Engineer: The target is a rubrerythrin diiron-binding domain-containing protein from a candidate division WOR-3 bacterium.

Target sequence: MTTDSEILAGLRDAILTEHTGSSFYTIAAENTEDPKGREVFRMLAAEEDLHQRYLKKQYALIAGGRDPDPLAVSDTAALLEGDSPVFSTGIRDRIADAHREMTVLSVGLQLELNTISRYRELAERAGRPGLREFYDQLRTWEEGHARALERQSRLLREAYWDAAGFAPF

Starting minibinder: SMTYYELALAILAQMRAAGTATEETIVEVVSLFAYIAGKRGGDDRAARLLKEYIRANPTDDEAKDEILRRADELYERGRR

Backbone model:
């Protein structure tokens, strides 16, 4: 059985995780010359900041002895869902300089996978149905981010290997 | 508003907690932030603090030397 103290500790950890993600994507946007990539990373930073706000609200409710508030997960169509590219097609013309973009995608993907794993853990230990659903919704949101980053990384890696020979990293 | 050093440390801490703080992932994070520090006009403080983190990290000495060498190279590349 999960105590309120354990629930609040989990929420604090989740808030820090989302802040780290938002900060990373903000810096990624600042250091990406590709205009599509900049726009996508800015959107990801904004979504991570929104997750922080939802988590802080849940923290305040539970700390105040109130029930968790279900996330009103909308129909927000993430630009990264499905086959959405992260970078413009023009990045392939700069493939010899794409190693920074590949590194940003790799780090971003690891952060998303760790966040997904963390939300799965938190949902299992939530102790309250509303909080479990809230974490499951955030996890699903982050899974969309991970799929898009993974796909883009694969596409760039294949193009880079074709242009540069074998495994440039 | 995290500094580049604080952000790099937060990322590495998350990877360590997830069991994914390998030599390769540490190199990726250090490489990215060393390059950014160079690109922003030679942010020597951020680059120095990242190297101090690498020196303190419990990995073998040969791997540390290679990571530090790569960080210097990427810092100088970013300054270009």
């Amino acid at each position: 059985m999960t105590t309120d103290s354990e629930i609040l500790a989990g929420l604090r950890d989740a808030i820090l995780t989302e802040h780290t993600g938002s900060s990373f994507y903000t810096i990624a946007a600042e250091n990406t010359e590709d205009p599509k990539g900049r726009e996508v990373f800015r959107m990801l930073a904004a979504e991570e900041d929104l997750h922080q706000r939802y988590l802080k609200k849940q923290y305040a409710l539970i700390a105040g002895g109130r029930d968790p508030d279900p996330l009103a997960v909308s129909d927000t169509a993430a630009l990264l869902e499905g086959d959405s590219p992260v970078f413009s097609t023009g990045i392939r013309d700069r493939i010899a300089d794409a190693h920074r973009e590949m590194t940003v995608l790799s780090v971003g993907l690891q952060l998303e996978l760790n966040t997904i794993s963390r939300y799965r853990e938190l949902a299992e230990r939530a102790g309250r149905p509303g909080l479990r659903e809230f974490y499951d919704q955030l996890r699903t949101w982050e899974e969309g981010h991970a799929r898009a980053l993974e796909r883009q990384s694969r596409l760039l890696r294949e193009a880079y290997w074709d242009a540069a020979g074998f495994a440039p990293f | 508003s995290m500094t580049y050093y604080e952000l790099a440390l937060a990322i590495l801490a998350q990877m360590r907690a997830a069991g994914t703080a390998t030599e390769e992932t540490i190199v990726e994070v250090v490489s990215l932030f060393a390059y950014i520090a160079g690109k922003r006009g030679g942010d020597d403080r951020a680059a120095r603090l990242l190297k101090e983190y690498i020196r303190a990290n419990p990995t073998d000495d040969e791997a540390k030397d290679e990571i530090l060498r790569r960080a210097d190279e990427l810092y100088e590349r970013g300054r270009r």

Analyst: All structures and changes in binding here are computed, not measured.

Engineer: Do Y4L and L32S together weaken or strengthen the binder's grip?

Analyst: Neither; the predicted grip is essentially unchanged. L4 rests on target I27 as the tyrosine does. Serine gives up leucine's packing against target F24, T103 and V104, but binder F33 and I36 pick up target F24 and I27, perhaps compensating. The starting design remains our template.

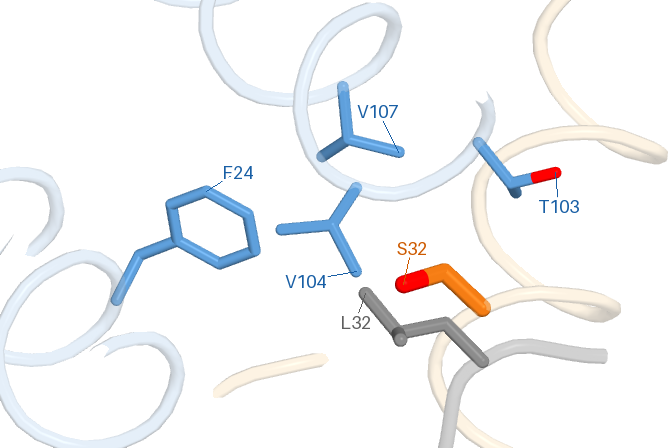
L32S near target F24, T103, V104 and V107, with the old side chain gray, the new one orange and target residues blue. Dashes in these pictures mark polar contacts in a single prediction; the text counts only contacts that most of the models share.

Engineer: Is binding increased, decreased or unchanged by M2N?

Analyst: Unchanged, in the prediction. This loop position loses its contact with target H19 and the binder sits differently, so that contact seems dispensable.

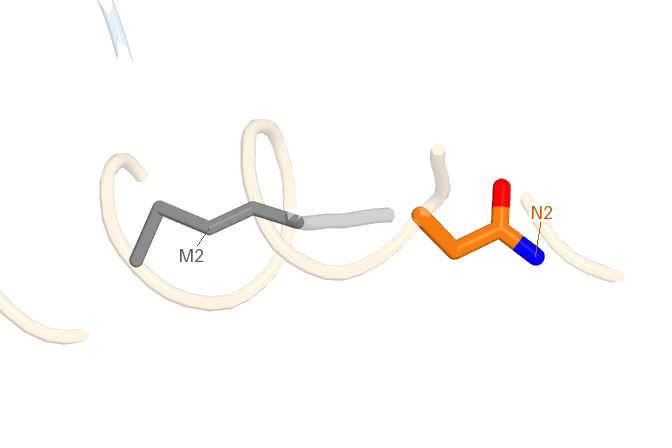
M2N, with the old binder laid onto the new pose and no target residue close enough to draw.

Engineer: After M15Y, does binding go down?

Analyst: No, it is predicted to rise sharply. In the first helix, methionine packs against target Q110, whereas tyrosine also reaches L111. The broad ring probably covers this partly hydrophobic patch better. Binder Q14 and T20 also engage target N114, Q14 through a hydrogen bond. This variant becomes the template.

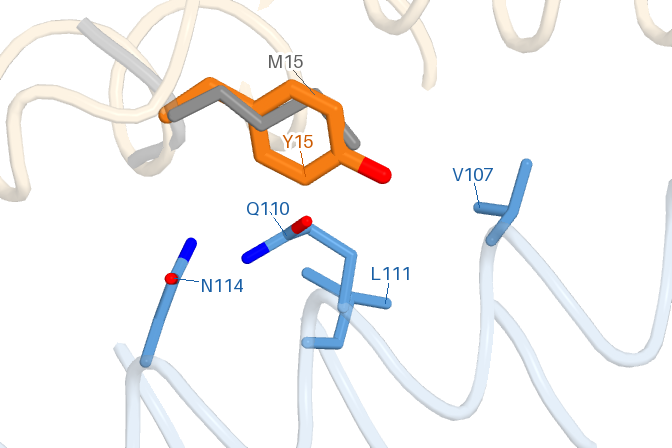
M15Y beside target V107, Q110, L111 and N114.

Engineer: Which way does affinity move with A47L and D61E?

Analyst: Upward, as modelled. These positions, in the third and fourth helices, make no lasting target contact before or after, so contacts don't explain the gain. Both mutations join the template, with neither individually credited.

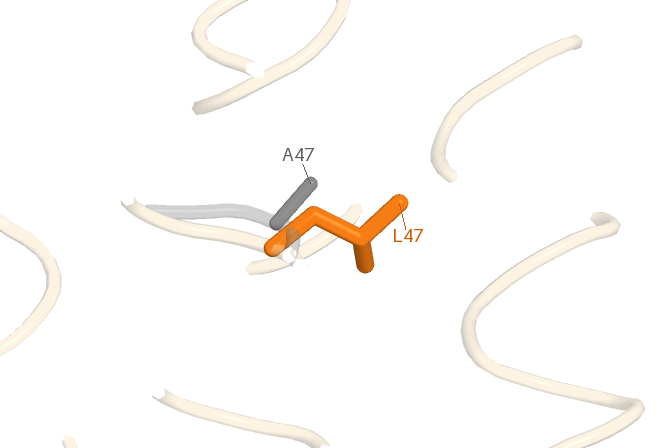
A47L, with no target residue close enough to draw.

Engineer: Is the binder improved by E28N?

Analyst: It appears not; predicted binding holds level. Glutamate in the second helix hydrogen-bonds to target S106, while the shorter asparagine only grazes T103, S106 and V107. Binder Y15 gains a hydrogen bond to the backbone of target V107, and binder T25 meets target Q110, possibly offsetting the loss. The template keeps E28.

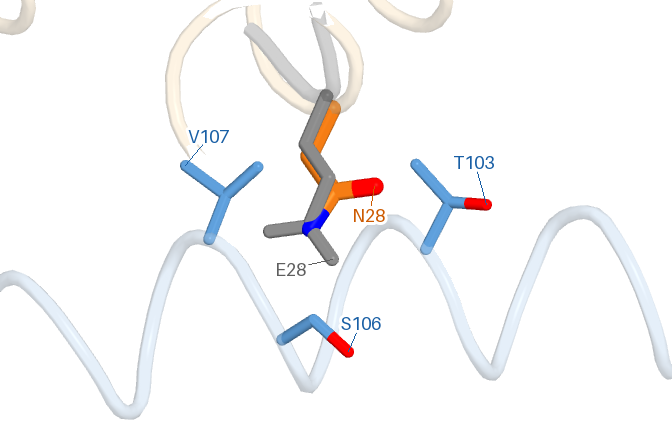
E28N beside target T103, S106 and V107.

Engineer: Do L7Y and A18S strengthen or weaken the grip?

Analyst: They weaken the predicted grip greatly. Tyrosine keeps target S23 and I27 but loses F24, and serine hardly reaches target N114, where alanine packs. The binder shifts toward contact with target F169, and its R40 loses a salt bridge to target E30. The ring may be too bulky, though either mutation could be responsible.

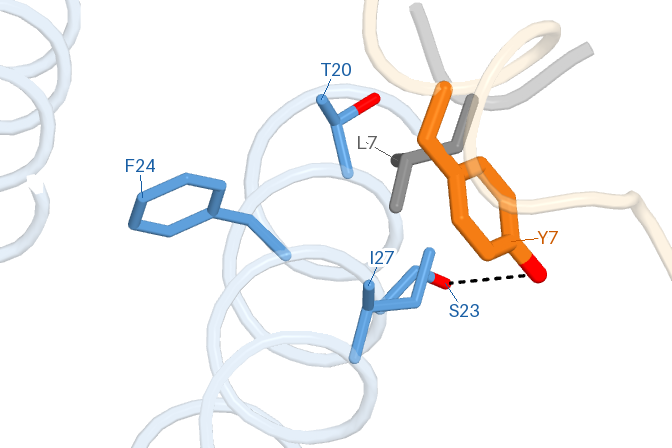
L7Y beside target T20, S23, F24 and I27.

Engineer: How would you classify the effect of L7M with Y15S?

Analyst: Decreased binding, by prediction. Methionine retains leucine's contacts with target S23, F24 and I27. Serine trades the ring's packing for hydrogen bonds to target Q110 and N114, and the pose changes. Losing the ring is the likelier cause, but this pair doesn't isolate it.

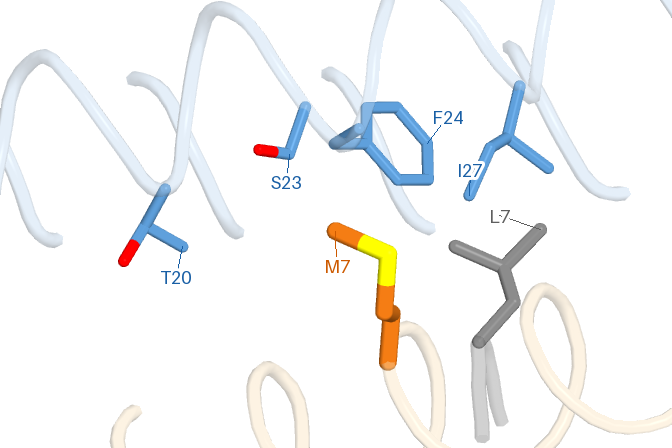
L7M near target T20, S23, F24 and I27, with the old binder laid onto the new pose.

Engineer: Does binding drop after L32N?

Analyst: Yes, steeply in the prediction, and no reliable binding arrangement emerges. Leucine lies against target F24 and V104, where an amide would probably lose water without finding hydrogen-bond partners. Polarity alone can't be the explanation, since the smaller serine is tolerated alongside Y4L.

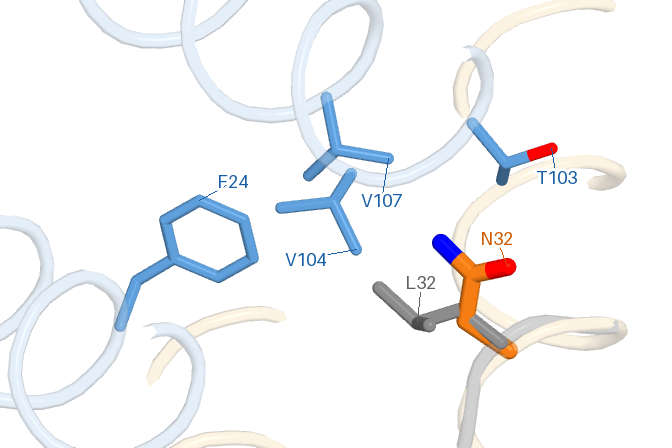
L32N near target F24, T103, V104 and V107, with the variant laid onto the earlier design's pose.

Engineer: Where does E28D take the affinity?

Analyst: Nowhere; computed affinity stays put. The shorter aspartate keeps the hydrogen bond to target S106 and adds packing on T103, without evident benefit. The template stands.

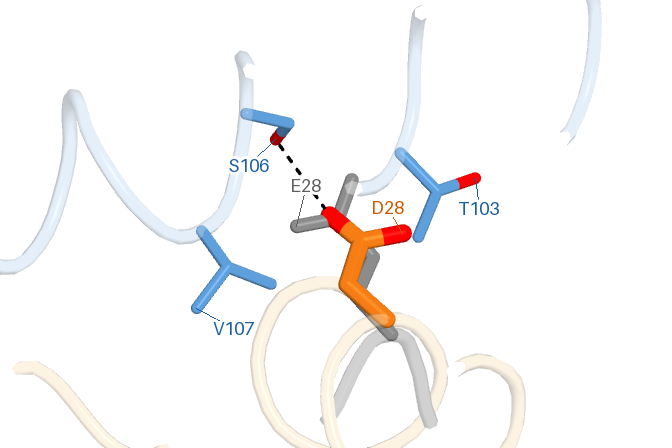
E28D beside target T103, S106 and V107.

Engineer: Is the binder improved by L7V together with E28N?

Analyst: It appears so; predicted binding strengthens. Valine touches target S23, F24 and I27, just as leucine does. N28 again gives up the hydrogen bond to target S106, and the binder's Y15 backbone bond and T25 contact reappear. Since E28N alone is neutral, valine seems to make the difference, at least in this pairing. Its compactness may let binder F33 reach target I27, a new contact. Both mutations enter the template.

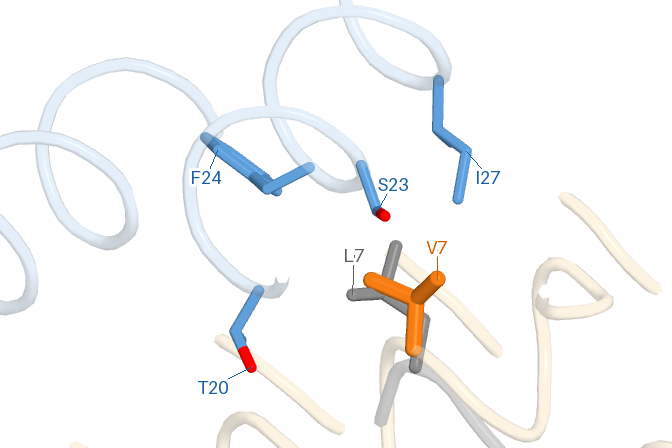
L7V beside target T20, S23, F24 and I27.

Engineer: Does L32K loosen or tighten the grip?

Analyst: It loosens the modelled grip drastically, leaving no trustworthy pose. Replacing leucine against target F24 and V104 presumably forces a long, charged side chain onto a greasy surface.

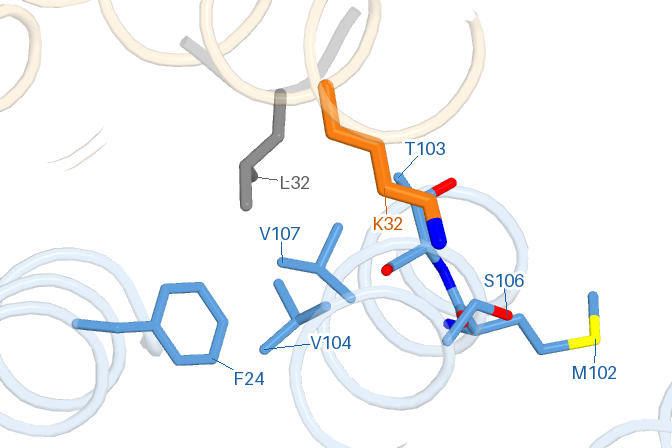
L32K near target F24, M102, T103, V104, S106 and V107, with the variant laid onto the earlier design's pose.

Engineer: Is binding higher, lower or unchanged with N28M?

Analyst: Predicted binding is about unchanged. Methionine packs on target T103, which asparagine only brushes, while binder Y15 loses its hydrogen bond to the target V107 backbone. That bond therefore seems optional. The template keeps N28.

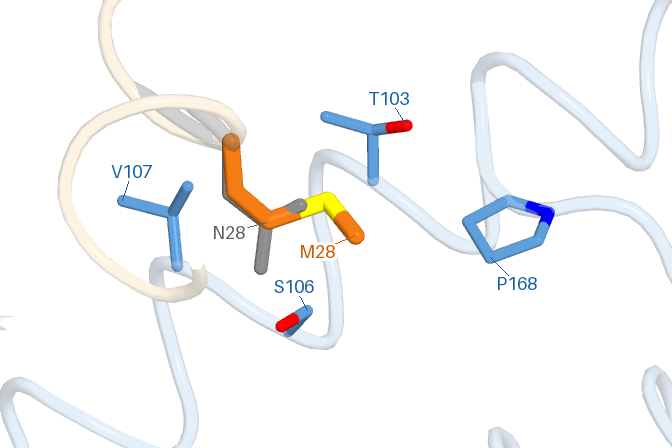
N28M near target T103, S106, V107 and P168.

Engineer: After Y15W and I36N, does binding fall?

Analyst: Yes, a large fall is predicted. Tryptophan spreads across target V107, Q110, L111 and N114 but loses the backbone bond. Binder I11 leaves target V107, and binder Q14 switches from target N114 to target T20, suggesting crowding by the larger ring. N36 replaces packing on target N31 with a hydrogen bond, and may share the blame.

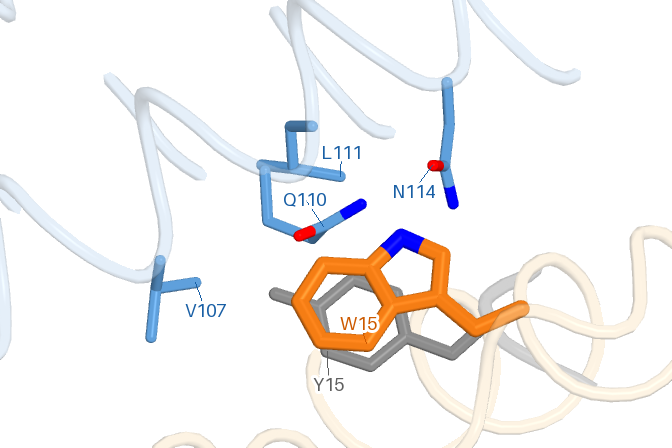
Y15W beside target V107, Q110, L111 and N114.

Engineer: Which direction does affinity move with Y15H?

Analyst: Far downward, in the model. Histidine keeps target Q110 and hydrogen-bonds to N114, but loses L111 and the V107 backbone bond. The binder shifts, its I11 leaving target V107 and its Q14 leaving target N114. A smaller, more polar ring apparently cannot fill tyrosine's place.

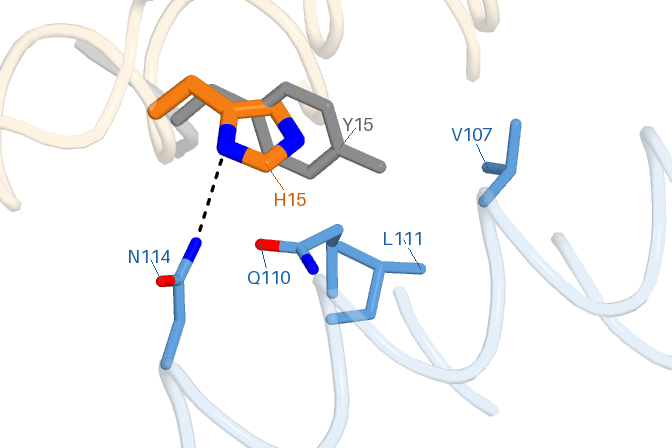
Y15H beside target V107, Q110, L111 and N114.

Engineer: Does L32V improve the binder?

Analyst: Apparently not; computed binding barely changes. Valine loses target F24, keeps V104 and adds T103. Being compact and nonpolar, it seems to suit the patch about as well. Leucine stays.

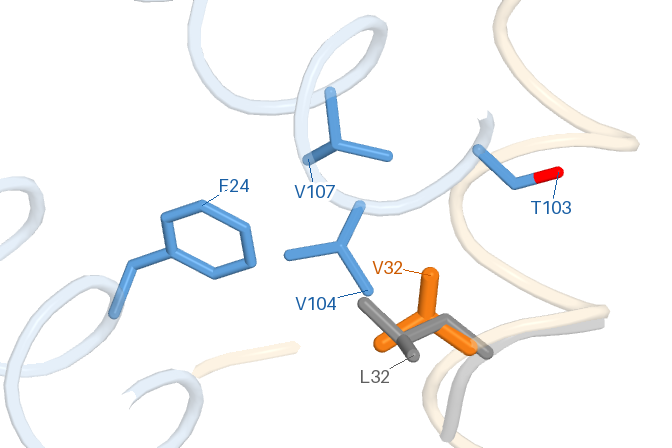
L32V near target F24, T103, V104 and V107.

Engineer: Do I11W and Y15L strengthen or weaken the grip?

Analyst: They weaken it severely, as predicted. Tryptophan keeps target V107 and L111 but loses F24. Leucine gives up tyrosine's contacts and lies against target N114, which binder Q14 and A18 both lose. Moving the aromatic bulk one helical turn probably spoils the fit, though the mutations' separate effects are unknown.

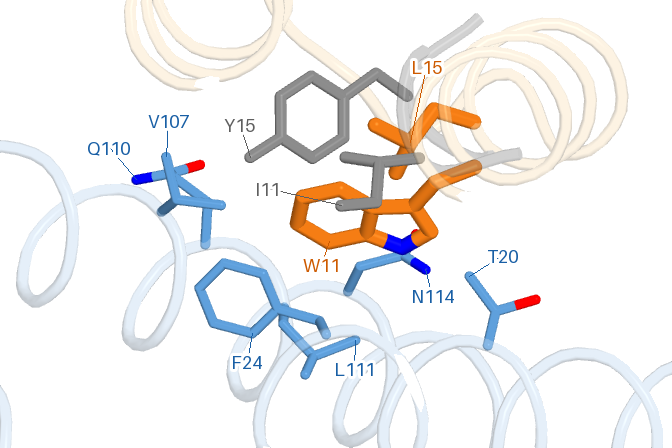
I11W and Y15L near target T20, F24, V107, Q110, L111 and N114.

Engineer: Which design is best overall?

Analyst: The template carrying L7V, M15Y, E28N, A47L and D61E. It is predicted to bind far better than the starting design, with a confidently modelled interface.

Final sequence: SMTYYEVALAILAQYRAAGTATEETIVNVVSLFAYIAGKRGGDDRALRLLKEYIRANPTDEEAKDEILRRADELYERGRR

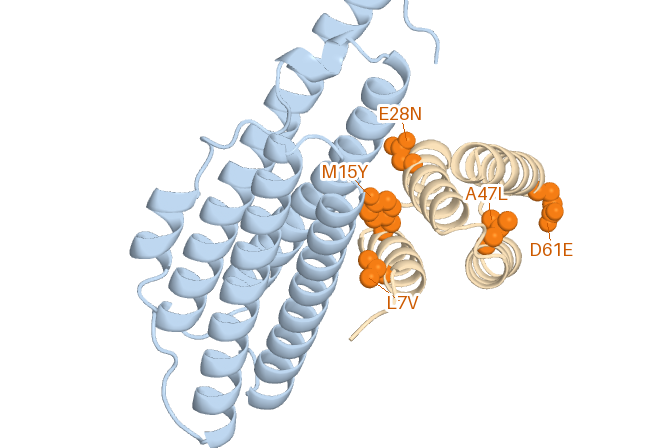
The final complex, with the target pale blue, the binder pale orange and side chains that differ from the start as orange spheres.

Engineer: What does this target want from a binder?

Analyst: The predictions favor two helices covering the hydrophobic surface formed by target F24, I27, V104, V107 and L111. Tyrosine at binder position 15, against target Q110 and L111, gives the clearest gain. Beside it, the favored arrangement has compact valine at 7, isoleucine at 11, and leucine or valine at 32. Position 28 accepts varied side chains, and the contact at 2 appears expendable.

Around that core, binder Q14 and T20 hydrogen-bond to target N114, binder Y35 bonds to target R100, and binder K39 and R40 form salt bridges with target E33 and E30, though none is tested directly.

The predictions argue against asparagine or lysine at 32 and against replacing Y15, even when the substitute offers new hydrogen bonds. They also disfavor large aromatics at 7 and 11, although that evidence comes only from paired mutations.